Computational design of a helical minibinder against UPF0102 protein UX68_C0028G0016

A protein surface that offers both grease and charge poses an awkward problem for a binder. Nonpolar side chains gain by being buried together, away from water, but charged groups lying among them lose their own contact with water unless something of opposite charge answers them. The site studied here has both features, along with a glycine-containing loop whose exposed backbone can take hydrogen bonds. The target is UPF0102 protein UX68_C0028G0016, from a member of the Parcubacteria group, and the binder is a 66-residue minibinder. All structures and binding outcomes below are computed, not measured at the bench.

Target sequence: MGRRELGNLGECMAREYLERHGYEVLGQNVRLGKHDEIDLIVRQDRVTVFVEVKTRTSDLFGPPEESITRRKRQSIERAIVTYVRRHPEVKQVRFDVVAVFLPPDGTRTLKHFRAVGGSLAFL
Starting binder sequence: PPDYRIIVLRLFLVFNFAKGEGKEDLKAALKRMDKVKDEIEKNAPDNVKEVFRSLRRKVKKAIKEQ

Predicted complex (target, then binder):
């Protein structure tokens, strides 16, 4: 399975997980400007949740501590701002990470990191 | 007229990503907050002022804890 297909599987698993846990999916692979994209936008109650999906298949040097690069963080920031600007009904926002581990042995694990950096309720 | 919601949202996002980077990024976030502080305190709705003040306190606390 190629890298793109694994990424697509990881996003599918993340979407399915969130739906099963009561999130409403508002969009997938949402373009918010020329160069900015959010993997999943979901809602739980009154909170709009912006989700980055991280998929990995190899543990050659142990679990890598994967951080979002500065450039990717800035892209995510711009995308969230663009979305909120276009959606004045959005009053609470949160940023989540869903990590999907798909090793070659066929096991599949998923971890949902909620409110990375906190949530904002004032909009 | 400025969209104060968007201004504070940007500051929130900058702070949340800066928490993982360290003291210099936190200081830069505080500098950005201070550039807009007078405008927010003078003109923003009360709920936005309250969020800005709370966020600014959190940034200053995070700097001291580094």
């Amino acid at each position: 399975m190629g890298r793109r297909e694994l990424g697509n599987l990881g996003e599918c698993m993340a979407r399915e997980y969130l739906e099963r846990h009561g999130y409403e999916v508002l969009g997938q692979n949402v373009r918010l400007g020329k160069h900015d994209e959010i993997d999943l936008i979901v809602r739980q109650d009154r909170v709009t949740v912006f989700v980055e999906v991280k998929t990995r298949t190899s543990d050659l040097f142990g679990p890598p501590e994967e951080s979002i690069t500065r450039r990717k963080r800035q892209s995510i920031e711009r995308a969230i701002v663009t979305y909120v600007r276009r959606h004045p009904e959005v009053k609470q926002v949160r940023f989540d990470v869903v990590a999907v581990f798909l090793p070659p042995d066929g096991t599949r694990t998923l971890k949902h990191f909620r409110a990375v950096g906190g949530s904002l309720a004032f909009l | 007229p400025p969209d104060y919601r968007i201004i504070v949202l940007r500051l929130f996002l900058v702070f949340n990503f800066a928490k993982g980077e360290g003291k210099e990024d936190l200081k830069a976030a505080l500098k950005r907050m201070d550039k807009v502080k007078d405008e927010i305190e003078k003109n923003a709705p009360d709920n936005v002022k309250e969020v800005f003040r709370s966020l600014r306190r959190k940034v200053k606390k995070a700097i001291k804890e580094q």

On the target, a helical face presents I76, I80, V81 and V84 beside the charged residues R73, E77 and R85. F95 lies on a neighboring strand, and a loop running from V116 to L123 brings in G117, G118, L120 and F122. The binder meets this surface mainly with helix 1. In the starting model, its I6, L9, F12, L13 and F17 contact the target's nonpolar groups, N16 hydrogen-bonds to the backbone of G117, and E21 forms a salt bridge with R73. From helix 3, N47 and V51 reach F122. Each trial changes the best design so far, and a change is kept only if the prediction improves.

In trial 1, binding after I6Q/R10E is predicted to be much weaker, so neither mutation is kept. Both positions are on helix 1. I6 touches V84 and R85 of the target, while R10 lies against V81 with the like charge of R85 nearby. With both changed, the model no longer places the binder with confidence, so no new contacts can be read. Glutamine probably suits the nonpolar V84 less well than isoleucine does, but the pair cannot be separated.

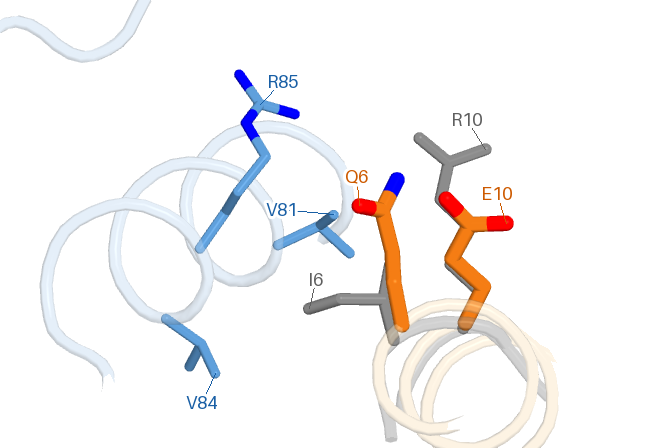
Close-up of I6Q/R10E near V81, V84 and R85 of the target, with the old side chains gray, the new ones orange and the target's residues blue. Each close-up shows one of several predicted models, with close polar atoms joined by dashes; the text goes by what most predictions agree on, which may be fewer bonds.

In trial 2, within the binder, the L9Q/E21D change decreases its predicted affinity for the target by a large margin, and the best design so far stands. L9 sits mid-helix against V81, V84 and L120, an entirely nonpolar set, and E21 pairs with R73 farther along. The altered binder has no reliable modelled position. A polar amide among three nonpolar side chains is a likely cost. Aspartate keeps the negative charge on a shorter side chain, and its share of the loss is unknown.

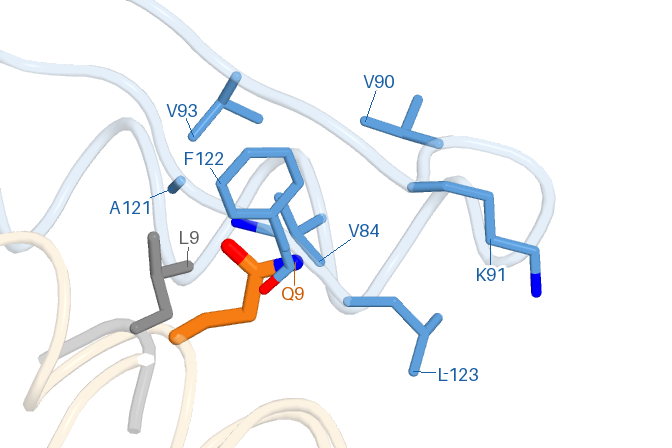
Close-up of L9Q, with V84, V90, K91, V93, A121, F122 and L123 of the target.

In trial 3, should A62L be made, recognition of the target is expected to continue essentially unaltered, and the mutation is not carried forward. A62 is on helix 3 and has no steady contact with the target. Leucine is larger and more nonpolar, but it finds no steady contact either. A side chain that does not meet the target has little direct means of changing the interface.

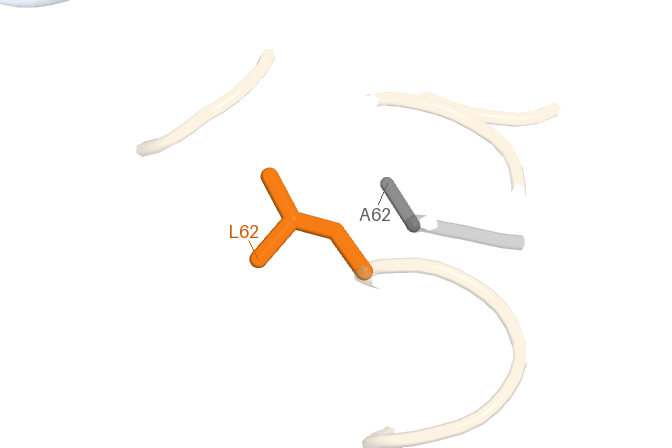
Close-up of A62L, where no target residue is close enough to be drawn.

In trial 4, I6T/R10F is examined, and binding to the target is predicted to be diminished by it; the binder keeps I6 and R10. T6 still touches R85 but loses V84, and F10 keeps the contact with V81. R5 gains a hydrogen bond to the backbone of V90, which does not rescue the design. Threonine is smaller and more polar than isoleucine, which may explain the lost nonpolar contact, though the phenylalanine could also contribute to the decline.

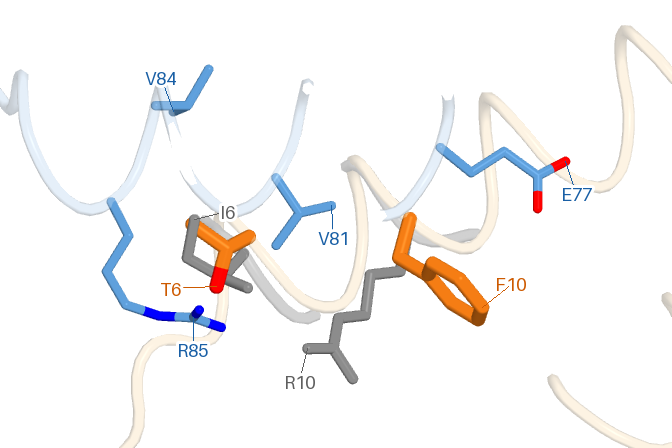
Close-up of I6T/R10F beside E77, V81, V84 and R85 of the target.

In trial 5, for the I6Y/R10W variant, the interface with the target is predicted to bind far worse, and the best design so far is unchanged. Here the same two helix 1 positions both receive large aromatic side chains in place of isoleucine and arginine. The model finds no dependable arrangement for them against V81, V84 and R85. Bulk may be part of the difficulty, but without a settled structure this remains a guess, and the two mutations are not told apart.

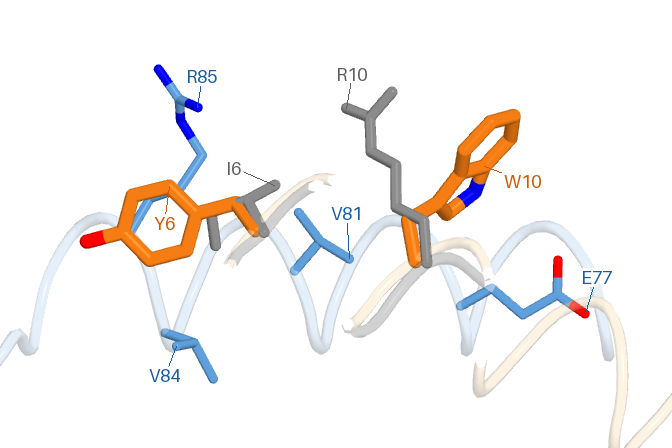
Close-up of I6Y/R10W with E77, V81, V84 and R85 of the target.

In trial 6, with the best design so far as the baseline, R5F/F12M greatly lowers predicted affinity for the target, and both mutations are dropped. R5, near the start of helix 1, lies against F122 and L123. F12 covers G118, S119 and L120 in the loop. The new side chains are both nonpolar, yet the predicted complex loses its definition. Evidently nonpolar character alone is not enough at this pair of positions, but the model does not show which change matters more.

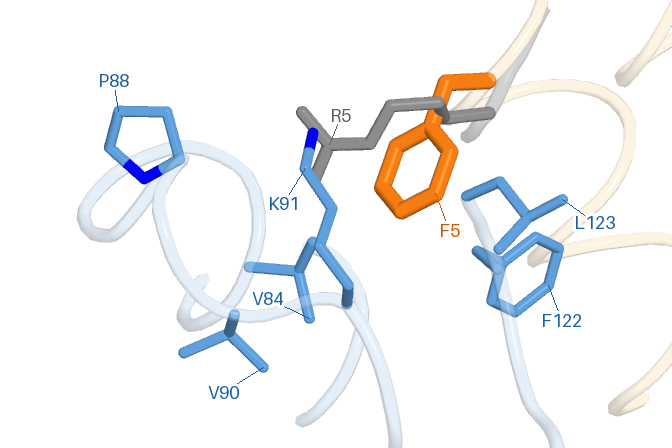
Close-up of R5F near V84, P88, V90, K91, F122 and L123 of the target.

In trial 7, binding after L13R/E21N is predicted to be much weaker, and L13 and E21 remain. L13 touches E77 and I80 of the target, and E21 holds its salt bridge with R73. Asparagine has no charge with which to answer R73, and arginine puts a charge where leucine met I80. Either could hurt. The binder's placement becomes uncertain, so the model cannot divide the loss between them.

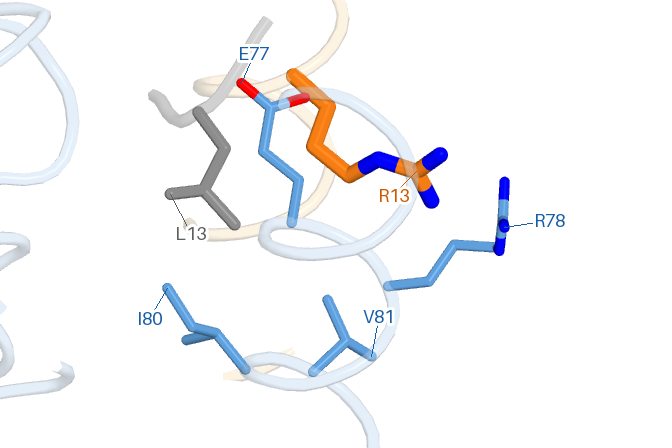
Close-up of L13R with E77, R78, I80 and V81 of the target.

In trial 8, within the binder, the N16V change increases its predicted affinity for the target by a large margin, and V16 is carried forward. N16 had made a hydrogen bond to the backbone of G117. V16 gives that up and instead contacts F95 and V116. Nearby, R10 gains a salt bridge with E77 and F15 reaches G117, while I6 exchanges V84 for V81 and F17 loses E77. The likeliest reason for the gain is that a small nonpolar side chain suits F95 and V116 better than a polar amide does.

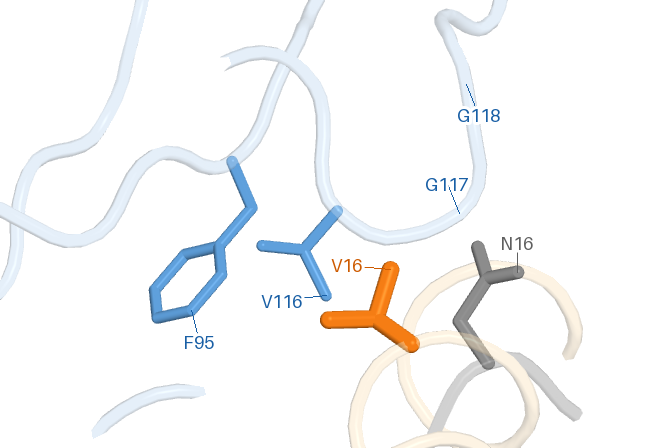
Close-up of N16V with F95, V116, G117 and G118 of the target.

In trial 9, should F17H be made, recognition of the target is expected to deteriorate severely, so F17 stays. In the design carrying V16, F17 spans I68, R73, I76 and F95. H17 keeps only R73. Histidine also has a ring, but a smaller and more polar one, which probably makes it a poor partner for the nonpolar I68, I76 and F95.

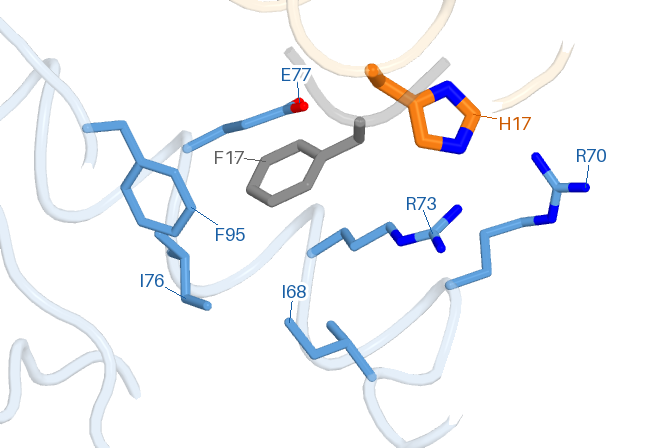
Close-up of F17H with I68, R70, R73, I76, E77 and F95 of the target.

In trial 10, V16F is examined, and binding to the target is predicted to be greatly diminished by it; V16 is retained. F16 still touches F95 and V116 and adds G117, so its own contacts look no poorer. The losses are elsewhere: F17 leaves F95, F15 leaves G117, and K58 on helix 3 gives up a hydrogen bond to the backbone of S119. The larger ring may be crowding its neighbors.

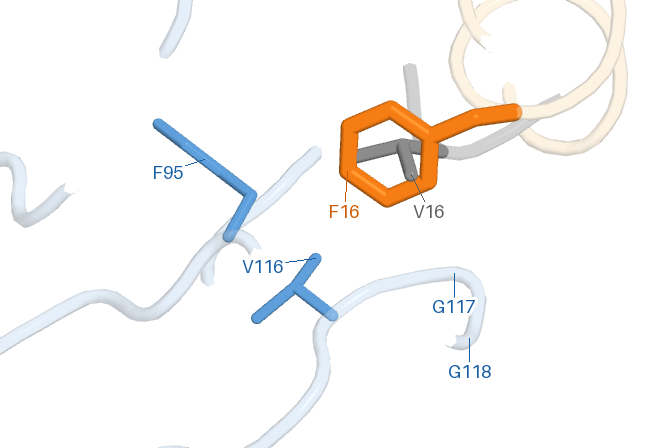
Close-up of V16F with F95, V116, G117 and G118 of the target.

In trial 11, for the F17I variant, the interface with the target is predicted to bind far worse, and the mutation is not kept. I17 touches R73 and E77 but no longer reaches I68, I76 or F95. The K58 hydrogen bond to S119 also disappears. Isoleucine is nonpolar, as phenylalanine is, but it is smaller and has no ring, which may be why it fails to cover the same nonpolar patch.

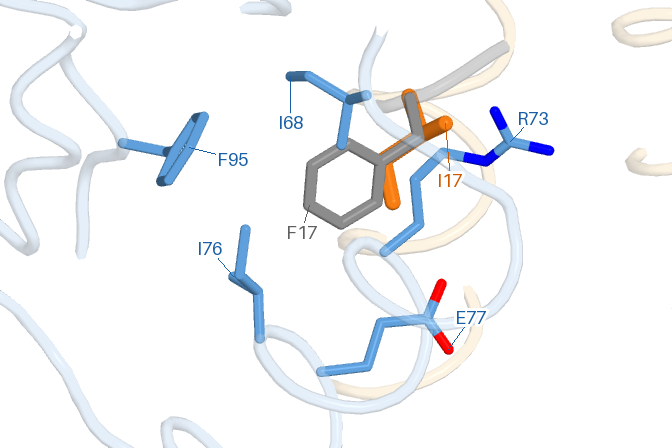
Close-up of F17I with I68, R73, I76, E77 and F95 of the target.

In trial 12, with the best design so far as the baseline, L13G sharply lowers predicted affinity for the target, and L13 is kept. Leucine there meets E77 and I80. Glycine has no side chain to offer them, and it also tends to loosen helices. The modelled complex no longer has a trustworthy form, so which of these effects dominates is unclear. This time, however, the loss belongs to position 13 alone.

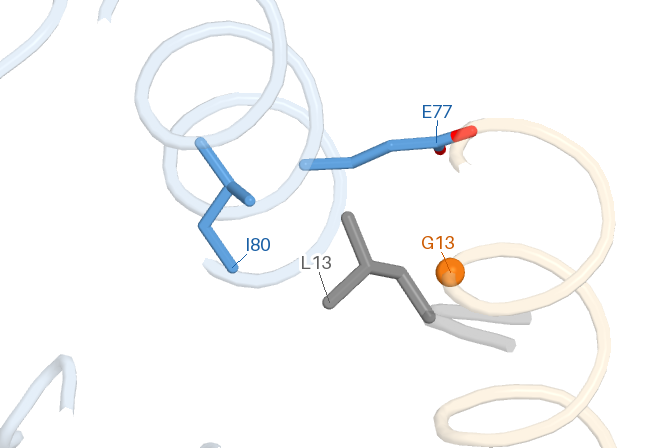
Close-up of L13G with E77 and I80 of the target.

In trial 13, binding after F12L is predicted to be much weaker, and F12 stays in place. F12 rests against G118, S119 and L120, whereas L12 keeps only S119. L9 loses L120 as well, and several neighbors trade contacts: I6 regains V84, and R5 exchanges F122 for L123. Leucine is nonpolar but smaller than phenylalanine and lacks its ring, a plausible reason for the thinner cover over the loop.

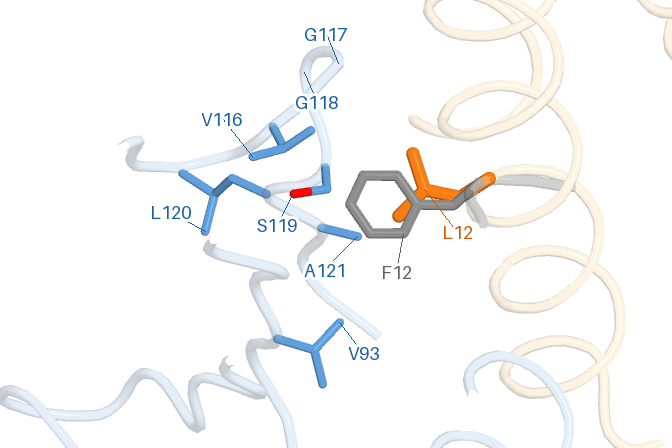
Close-up of F12L with V93, V116, G117, G118, S119, L120 and A121 of the target.

In trial 14, within the binder, the F12Q/F17G change decreases its predicted affinity for the target by a large margin, and neither mutation is kept. Q12 touches A121 and hydrogen-bonds to the backbone of F122, but G17 has only a marginal approach to R73. The whole binder shifts, and L9 leaves I80 and L120 for L123. New polar contact probably cannot repay the removal of two large aromatic side chains, though the separate costs are not resolved here.

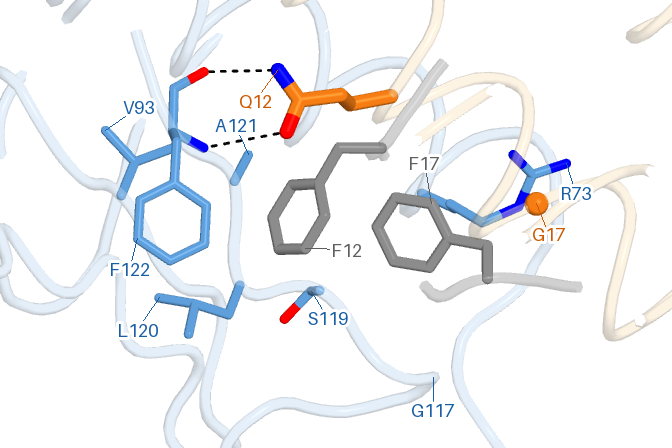
Close-up of F12Q/F17G with R73, V93, G117, S119, L120, A121 and F122 of the target.

In trial 15, should R10Y be made, recognition of the target is expected to deteriorate, and R10 is retained. In the current model, R10 forms a salt bridge with E77 and lies along V81, despite the like charge of R85 nearby. Y10 comes only marginally near E77. Tyrosine is normally uncharged and cannot replace the salt bridge, which probably accounts for some of the loss. R5 also parts from F122, and I6 from V81.

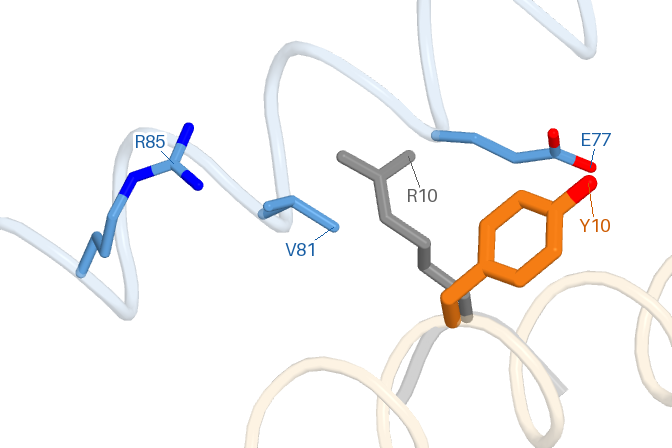
Close-up of R10Y with E77, V81 and R85 of the target.

In trial 16, K19M/V51A is examined, and binding to the target is predicted to be enhanced by it; both mutations are carried forward. M19, near the end of helix 1, makes only slight contact with E65 and G117, much as K19 did with G117. On helix 3, A51 keeps F122 but loses L120, while N47 gains contact with F122. These modest changes do not clearly explain the improvement, and the two mutations cannot be credited separately.

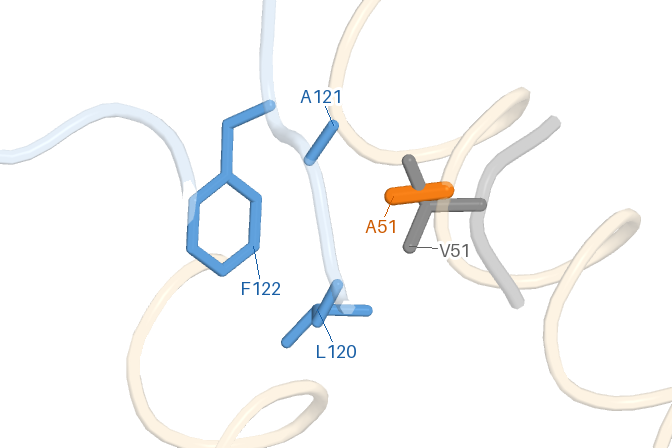
Close-up of V51A with L120, A121 and F122 of the target.

In trial 17, for the V16E variant, the interface with the target is predicted to bind worse, and V16 remains. E16 makes only slight contacts, spread over F95, A115, V116, G117 and G118. M19 gains V116, and K58 hydrogen-bonds to the backbone of G117, but F12 leaves G118. A charged side chain is a poor match for F95 and V116, which probably outweighs these gains.

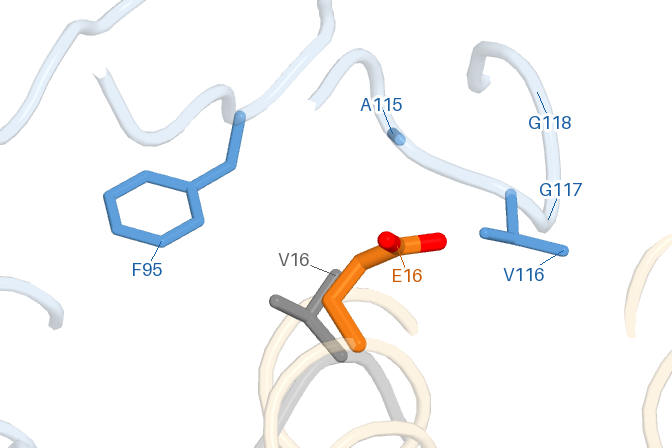
Close-up of V16E with F95, A115, V116, G117 and G118 of the target.

In trial 18, with the best design so far as the baseline, V16D/G20E greatly lowers predicted affinity for the target, and both mutations are set aside. D16 touches G117 but loses F95 and V116. E20 forms a salt bridge with R73, a residue that E21 already serves. F17 also leaves I76, and N47 leaves F122. The new charge pair probably does not make up for lost nonpolar contact, though the pair of mutations is not separated.

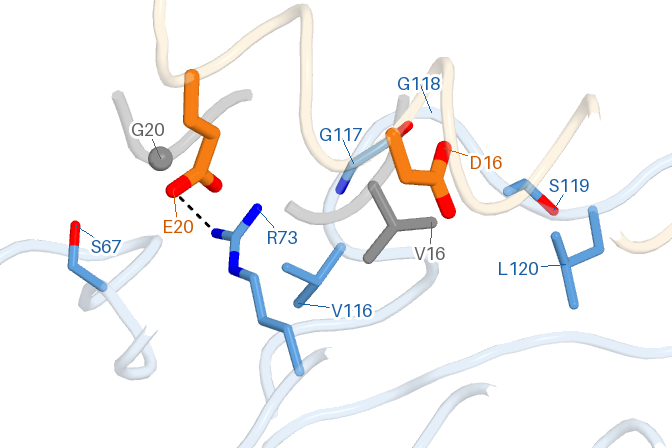
Close-up of V16D/G20E with S67, R73, V116, G117, G118, S119 and L120 of the target.

The best design overall is therefore the one carrying N16V, K19M and V51A, and it is predicted to bind far better than the starting design.

Final binder sequence: PPDYRIIVLRLFLVFVFAMGEGKEDLKAALKRMDKVKDEIEKNAPDNVKEAFRSLRRKVKKAIKEQ

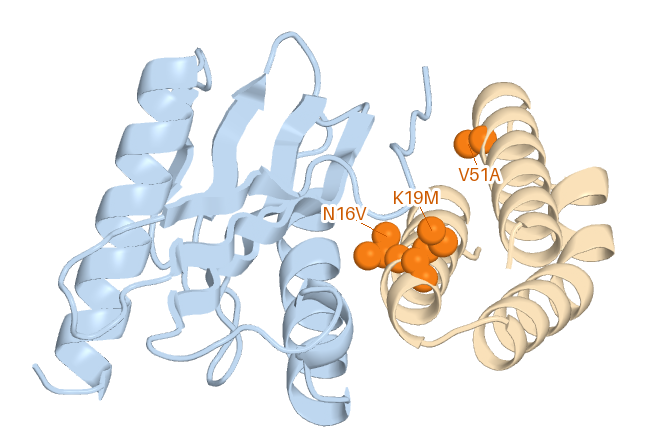
The whole final complex, with the target in pale blue, the binder in pale orange and the side chains that differ from the start shown as orange spheres.

What this target wants from a binder, as far as the predictions go, is a helix with a continuous nonpolar face and a few well-placed charges. Phenylalanine is favored at position 17, against I76 and F95, and at position 12, over G118, S119 and L120; neither a smaller nonpolar side chain at either position nor histidine at 17 holds up. Position 13 favors leucine against I80, and glycine there is costly. Position 16 favors a small nonpolar side chain beside F95 and V116: valine does better than asparagine, phenylalanine or glutamate, and aspartate also fares badly, though only alongside a second mutation. Arginine at 10 is favored for its salt bridge with E77.

Other lessons are less certain because the mutations came in pairs. The predictions are consistent with keeping isoleucine at 6, leucine at 9 and glutamate at 21 opposite R73, but no trial isolates them. Methionine at 19 and alanine at 51 are favored together, for reasons the contacts leave open. What the predictions advise against is polar or charged side chains facing the nonpolar patch, extra bulk at 16, and trading the aromatic side chains at 12 and 17 for new hydrogen bonds or salt bridges.